# Reshaping a minibinder against the TRAM domain of RimO

Our target was the TRAM domain of RimO from Clostridium botulinum, the enzyme that adds a methylthio group to ribosomal protein uS12. The site was a stretch of β-strands bearing hydrophobic and aromatic side chains, bordered by loops rich in acidic residues.

Target sequence: KEKIGKIYEVIVEGTKEDMYYGRNYEMSPEIDGEIYFEKDENVKIGDIIKVKVTHSLEYDLIGVVYN

Starting binder, 94 residues: MSAERFRSFLIRLILQLTNAILFADSPEEVERYYEKMRSAIEEVSKEASPEQKKILEEVMKRLNEAFFGEGGNFSDELAEELIQELARIANALQ

Predicted structure:
């Protein structure tokens, strides 16, 4: 399943190693793991934001905040 | 350090490389991305196991190649190759 390039709505759950992580807000069956992205001063834990996926790991996704 | 923490650090490096590829628009920005990653690798190495240090040494070599090895210019292609290797290592640590 190729998720790279797709944009998902993500609820920001927390921070780890100076990154934000979260999960797909809509509970889409396409995403079951964490999505990691860079901290952004305009984003806070609990926010729902758009993240564009840039890379995939076996169980996780990596992306950038999409405006 | 724990495998989980080390894996998270590798993911952080992937994010930093991705942002450098997508957003660095000047030599000054490139240098900032490089120094941030170099410094982070140095700090993490202080707590790294011997096996983790060996990984970080190879990562640092490839970071230098991506940022300086093609005529002293940042190479998107080499950075992406490093991202793929970091992803492979991170997957193996699960």

The binder met this site with helices 1 and 4. Every structure and outcome you will meet here was computed, and none was measured at the bench. Each mutant was made from the best design up to that point, which I will call the template.

## L15F and N19V

Let's begin in helix 1, with L15F and N19V together. The binder's L15 lay against the target's M19, Y36, F37 and I62, while N19 only grazed E38 and V64. Computed binding went down sharply, and the mutant could not be placed reliably on the target. A phenyl ring may have been too bulky here, although the two replacements were not separated.

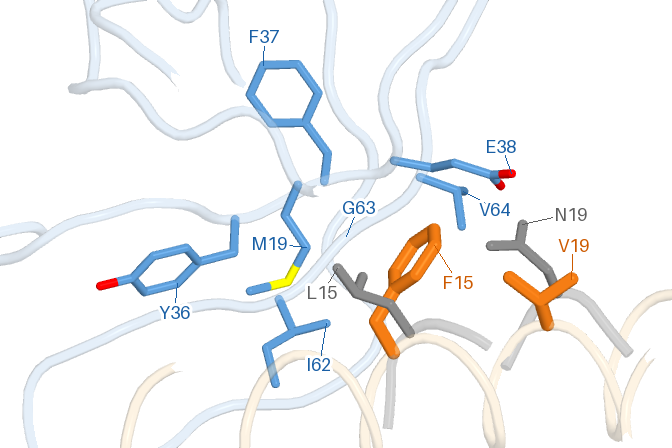
L15F and N19V, with old side chains in gray, new ones in orange, and the target's M19, Y36, F37, E38, I62 and V64 in blue. Here and below, any dashes link polar atoms that lie close in one sampled model; a bond that most other predictions lack is treated as absent in the text.

## N91L

Over in helix 4, N91L replaced an asparagine that touched the target's L57 and E58 and hydrogen-bonded to the E58 backbone. This mutant came out far behind in the prediction. There was no trustworthy complex to inspect, but a leucine side chain cannot make that hydrogen bond, which was a plausible cost.

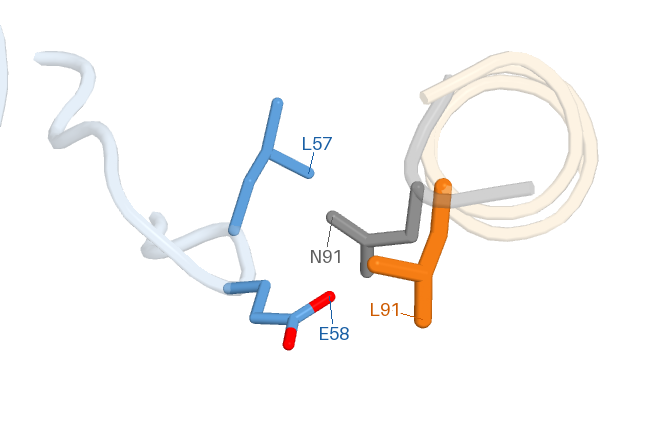
N91L beside the target's L57 and E58.

## I11T

I11T changed a helix 1 residue nestled among the target's M19, Y36, L57 and I62. It was predicted to impair binding severely, and the binder's position became uncertain. Threonine is branched like isoleucine but smaller and polar, so it probably covered this hydrophobic patch poorly.

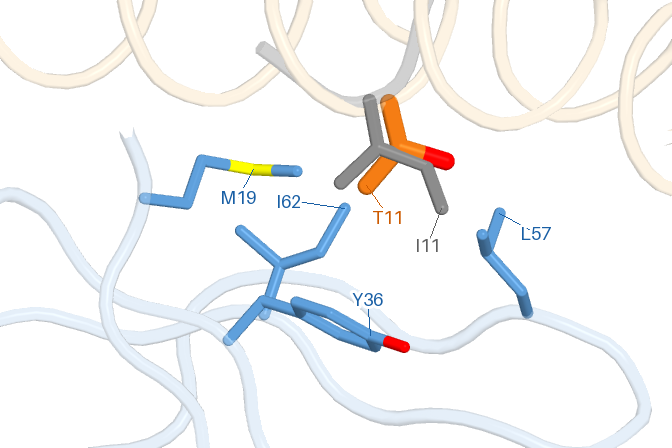
I11T among the target's M19, Y36, L57 and I62.

## N91Q

N91Q took us back to the asparagine that met the target's L57 and the backbone of E58. Computed binding went down, with no dependable arrangement of the two chains. Glutamine keeps the amide but holds it one carbon farther out. Taken with the leucine result, this suggested that both hydrogen bonding and reach mattered.

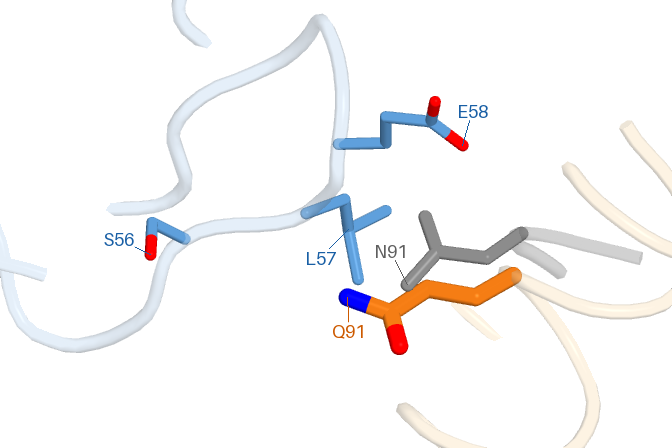
N91Q near the target's S56, L57 and E58.

## E4K and Q84R

Next came E4K in helix 1 with Q84R in helix 4. The old residues only brushed the target, at K16 and H55 respectively. The pair came out behind in the prediction and gave no reliable contacts to read. Repulsion between the new lysine and the target's K16 was one possibility, but the arginine could equally have been responsible.

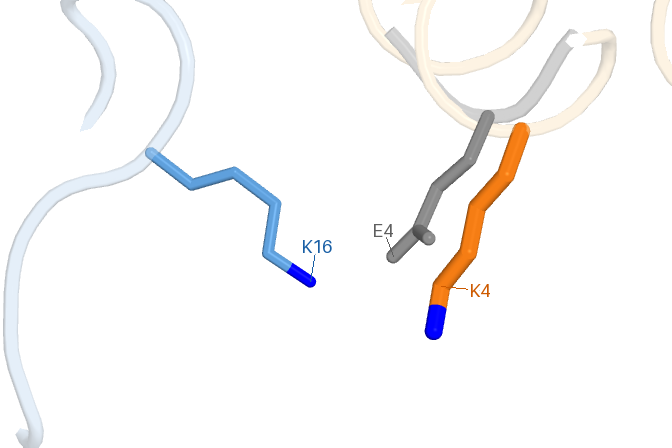
E4K next to the target's K16.

## L15S and K36N

This mutant combined L15S with K36N in helix 2. L15 rested on the target's M19, Y36, F37 and I62, and the binder's K36 just reached the target's E38. The replacements were predicted to impair binding, and the docking was left in doubt. Serine would likely have left hydrophobic surface uncovered, though losing a positive charge near acidic loops may also have counted.

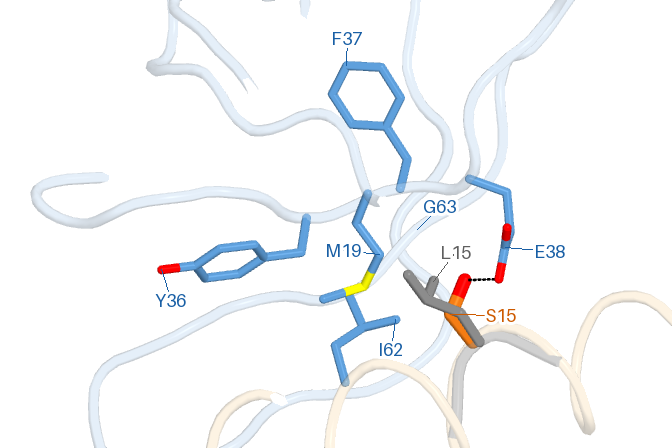
L15S facing the target's M19, Y36, F37, E38 and I62.

## T18Y

T18Y put an aromatic ring where a helix 1 threonine had leaned on the target's T54 and H55. Computed binding fell. No convincing complex emerged, so I can only suggest that tyrosine needed more room than these strand residues allowed. The starting design was still the template.

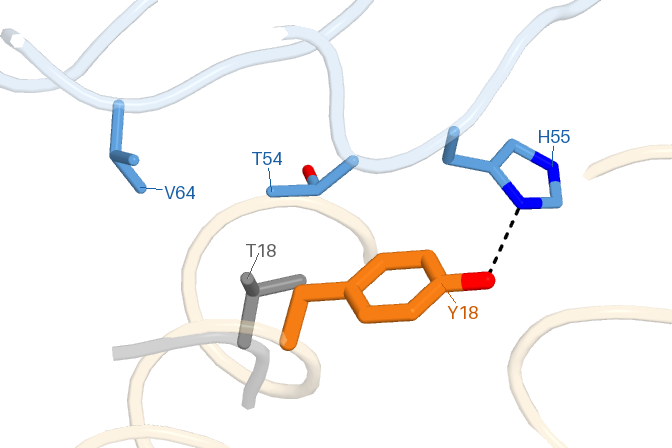
T18Y with the target's T54, H55 and V64.

## A87I

In helix 4, A87I enlarged an alanine that scarcely reached the target's L57. The mutant came out ahead in the prediction and became the template. Isoleucine settled against both H55 and L57, probably filling space that a methyl group had left open. Elsewhere, the binder's F23 gained contact with the target's V64, while its R12 lost a salt bridge to the target's D18.

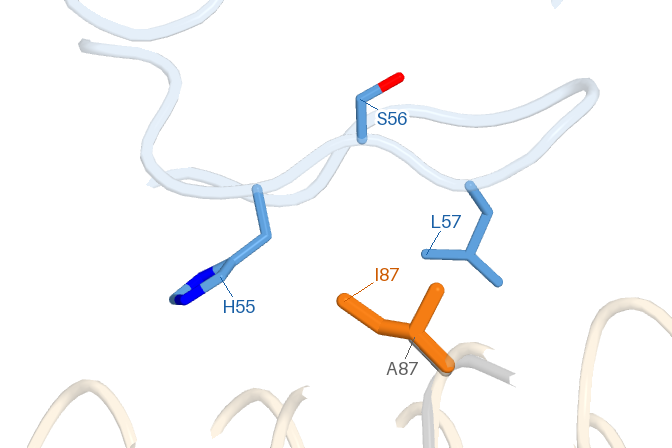
A87I alongside the target's H55, S56 and L57.

## S8D

S8D introduced a negative charge in helix 1, where serine had touched the target's K16 and E17. Computed binding went up, and the replacement was carried forward. Aspartate kept both neighbors and formed a salt bridge with K16. Notice that an acid was accommodated right beside an acidic loop, presumably because that lysine offered it a partner.

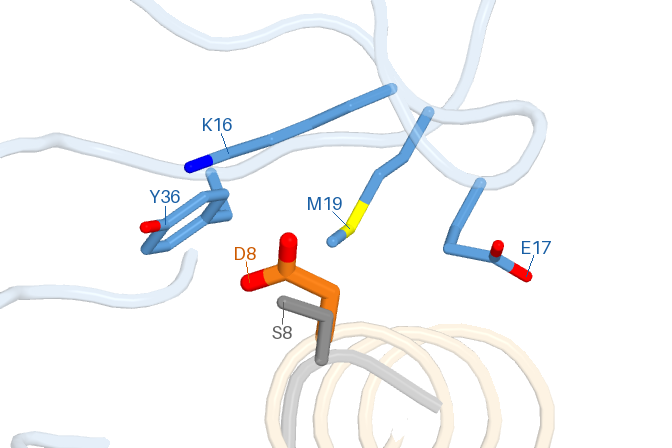
S8D with the target's K16, E17, M19 and Y36.

## L15V and N19A

Now consider L15V with N19A. The leucine covered the target's M19, Y36, F37 and I62, and the asparagine skimmed E38 and V64. Together the replacements were predicted to improve binding, so both joined the template.

V15 sat against the target's Y36, F37 and E38, and A19 lightly touched E38. The binder's K36 also switched its salt bridge from the target's E38 to D18. Smaller side chains may have let the helix seat more comfortably, but neither replacement could take the credit alone.

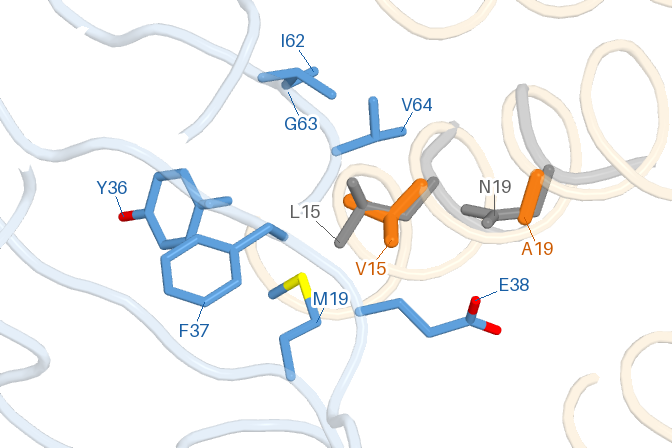
L15V and N19A opposite the target's M19, Y36, F37, E38, I62 and V64.

## D8K

D8K reversed the charge of the aspartate lying against the target's K16 and E17. Computed binding dropped steeply, and D8 stayed. The new lysine reached the target's Y36, and the binder's R12 gained a hydrogen bond to the E17 backbone. But K8 also brought positive charge close to K16, and that repulsion likely outweighed the gains, in keeping with aspartate's advantage over serine.

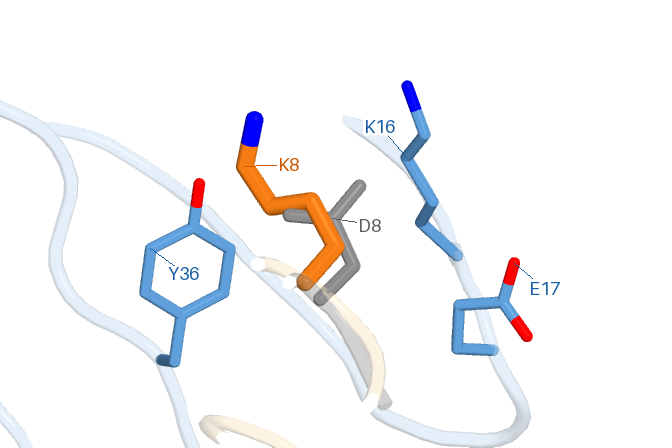
D8K near the target's K16, E17 and Y36.

## F9V

One position along, F9V replaced a phenylalanine that made only glancing contact with the target's E17. The prediction put this mutant ahead, making it the template. Valine fitted more closely against E17 despite being smaller. Perhaps a compact side chain sat more easily beside this loop than a ring did.

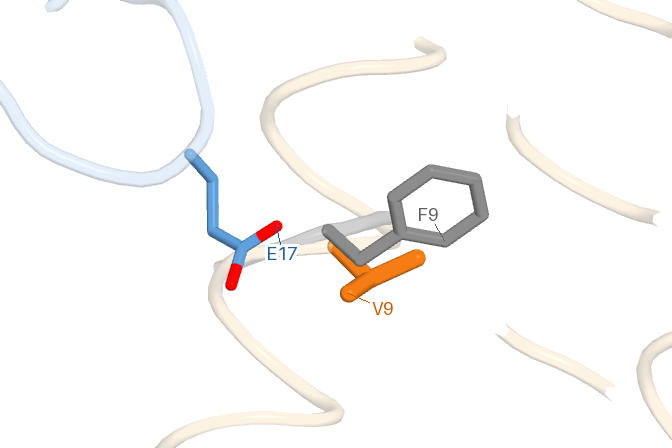
F9V beside the target's E17.

## E80Y

E80Y altered a helix 4 glutamate that lay against the target's H55 and hydrogen-bonded to it. The replacement was predicted to impair binding and was not kept. Tyrosine found no lasting contact with the target. Its ring could in principle stack on histidine, but here the carboxylate appeared to be the more useful partner.

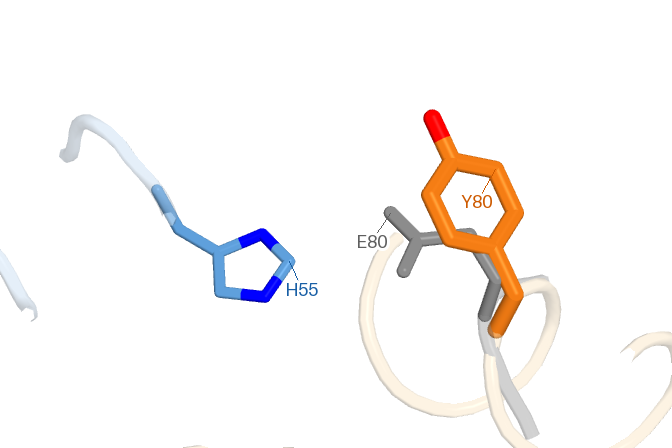
E80Y and the target's H55.

## K36Q

K36Q removed the charge from the helix 2 lysine, which in this template only fringed the target's E38. Computed binding was essentially unchanged, and the template kept K36. Glutamine made no consistent target contact, and the binder's V15 lost a contact it had by then acquired with the target's M19. The lysine seemed to contribute little at this stage.

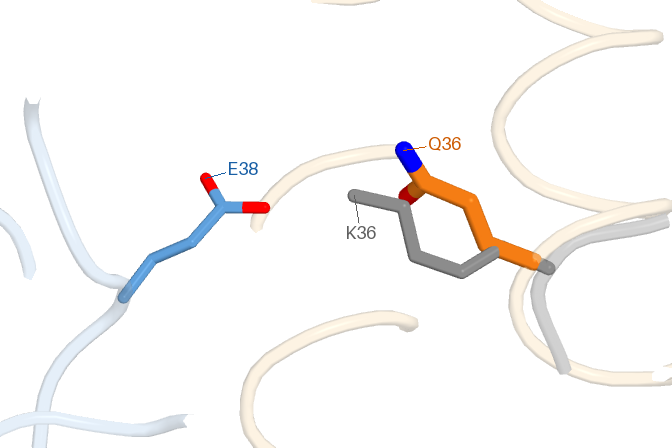
K36Q and the target's E38.

## V9K

With V9K, a lysine took over from the valine resting on the target's E17. This mutant fell far behind in the prediction, so V9 remained.

K9 did touch E17 and form a salt bridge with it, but look at the binder's other residues. R5 lost its own bridge to E17, D8 lost contact with E17, and R12 lost its bridge to D18, which had re-formed in the template. The new ion pair apparently came at the expense of an existing network.

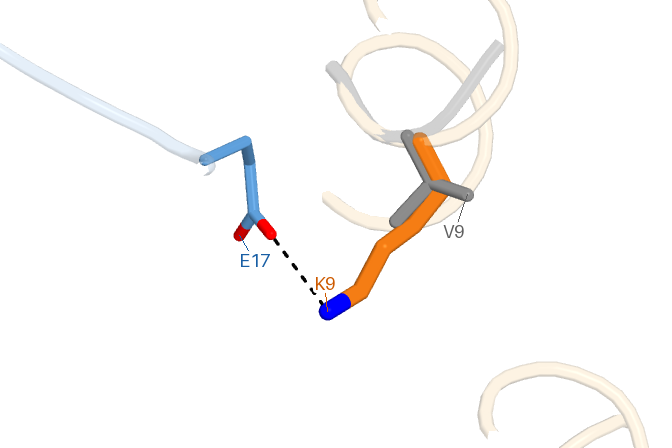
V9K next to the target's E17.

## A19V

A19V enlarged the helix 1 alanine that hardly met the target's E38. The mutant came out about level in the prediction, and A19 was retained. Valine made fuller contact with E38, to no evident benefit. Its tolerance here hinted that phenylalanine had been the trouble in the earlier L15F and N19V pair, although the template had changed since.

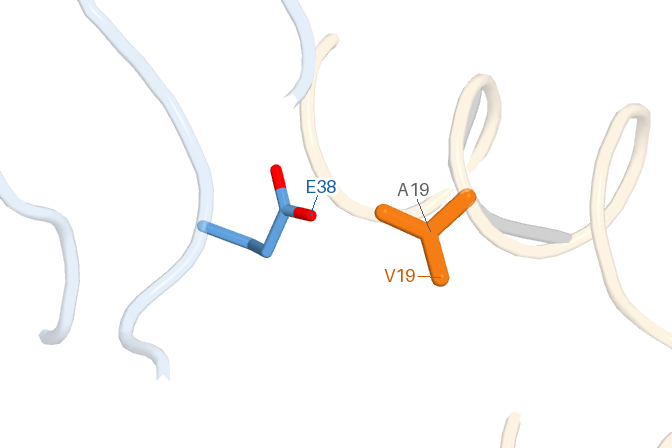
A19V beside the target's E38.

## V15K and L22I

V15K was paired with L22I, also in helix 1. By now V15 touched the target's M19, Y36, F37, E38 and I62, while L22 lay on V64. Computed binding went down a long way, and neither replacement was kept.

K15 formed a salt bridge with the target's E38 but lost Y36, and I22 only grazed T54 and V64. Placing a charge on a hydrophobic patch may have been costly, as may loosening the contact with V64; this mutant could not distinguish them.

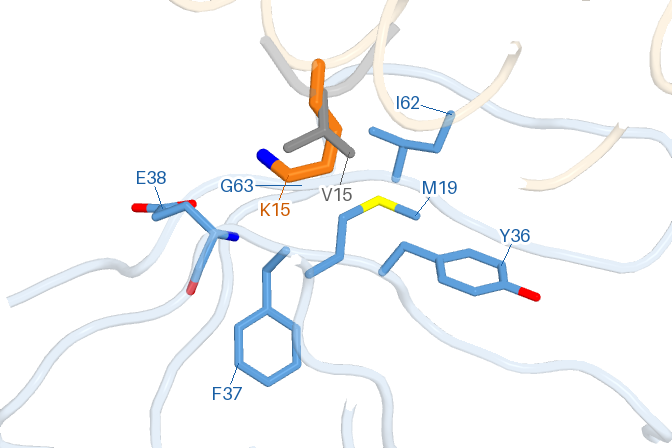
V15K with the target's M19, Y36, F37, E38 and I62.

## What the target wanted from a binder

The best design carried S8D, F9V, L15V, N19A and A87I, and it came out far ahead of the start in the prediction, with a confidently modelled interface.

Final sequence: MSAERFRDVLIRLIVQLTAAILFADSPEEVERYYEKMRSAIEEVSKEASPEQKKILEEVMKRLNEAFFGEGGNFSDELAEELIQELIRIANALQ

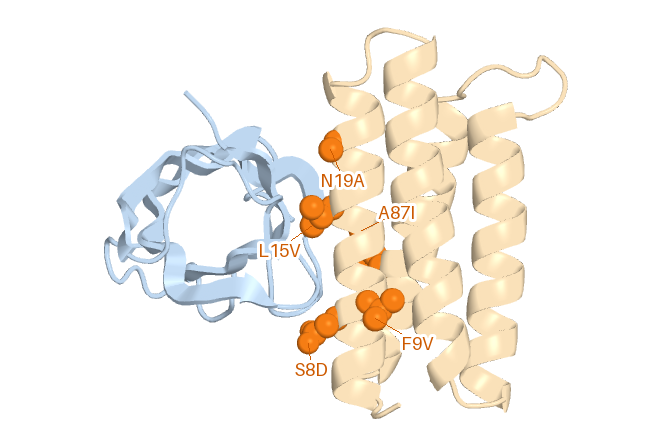
The whole final complex, with the target in pale blue, the binder in pale orange and the side chains that differ from the start as orange spheres.

So what should you take away? The predictions favored a stripe of moderately sized aliphatic side chains along helix 1. The binder's I11, I14 and V15 together covered the target's M19, Y36, F37, L57 and I62. Farther along, a compact T18 met T54 and H55, and L22 and F23 covered V64. Position 19 accepted alanine or valine. Computed binding suffered with threonine at 11 or tyrosine at 18, and in paired replacements that put an aromatic, polar or charged residue at 15.

At the edge of that stripe, the predictions favored carefully placed charges. The binder's R5, R7 and R12 paired with the target's E17, D60 and D18, respectively. Position 8 did best as an acid near the target's K16, and position 9 as a small hydrophobic residue. Lysine was a residue to avoid at both, however inviting the acidic loop looked.

On helix 4, the predictions favored hydrophobic bulk at 87, where isoleucine joined I83 on the target's H55 and also reached L57. They favored keeping the polar residues on either side as well: E80 for its hydrogen bond to the target's H55, and the short amide of N91 for the backbone of E58.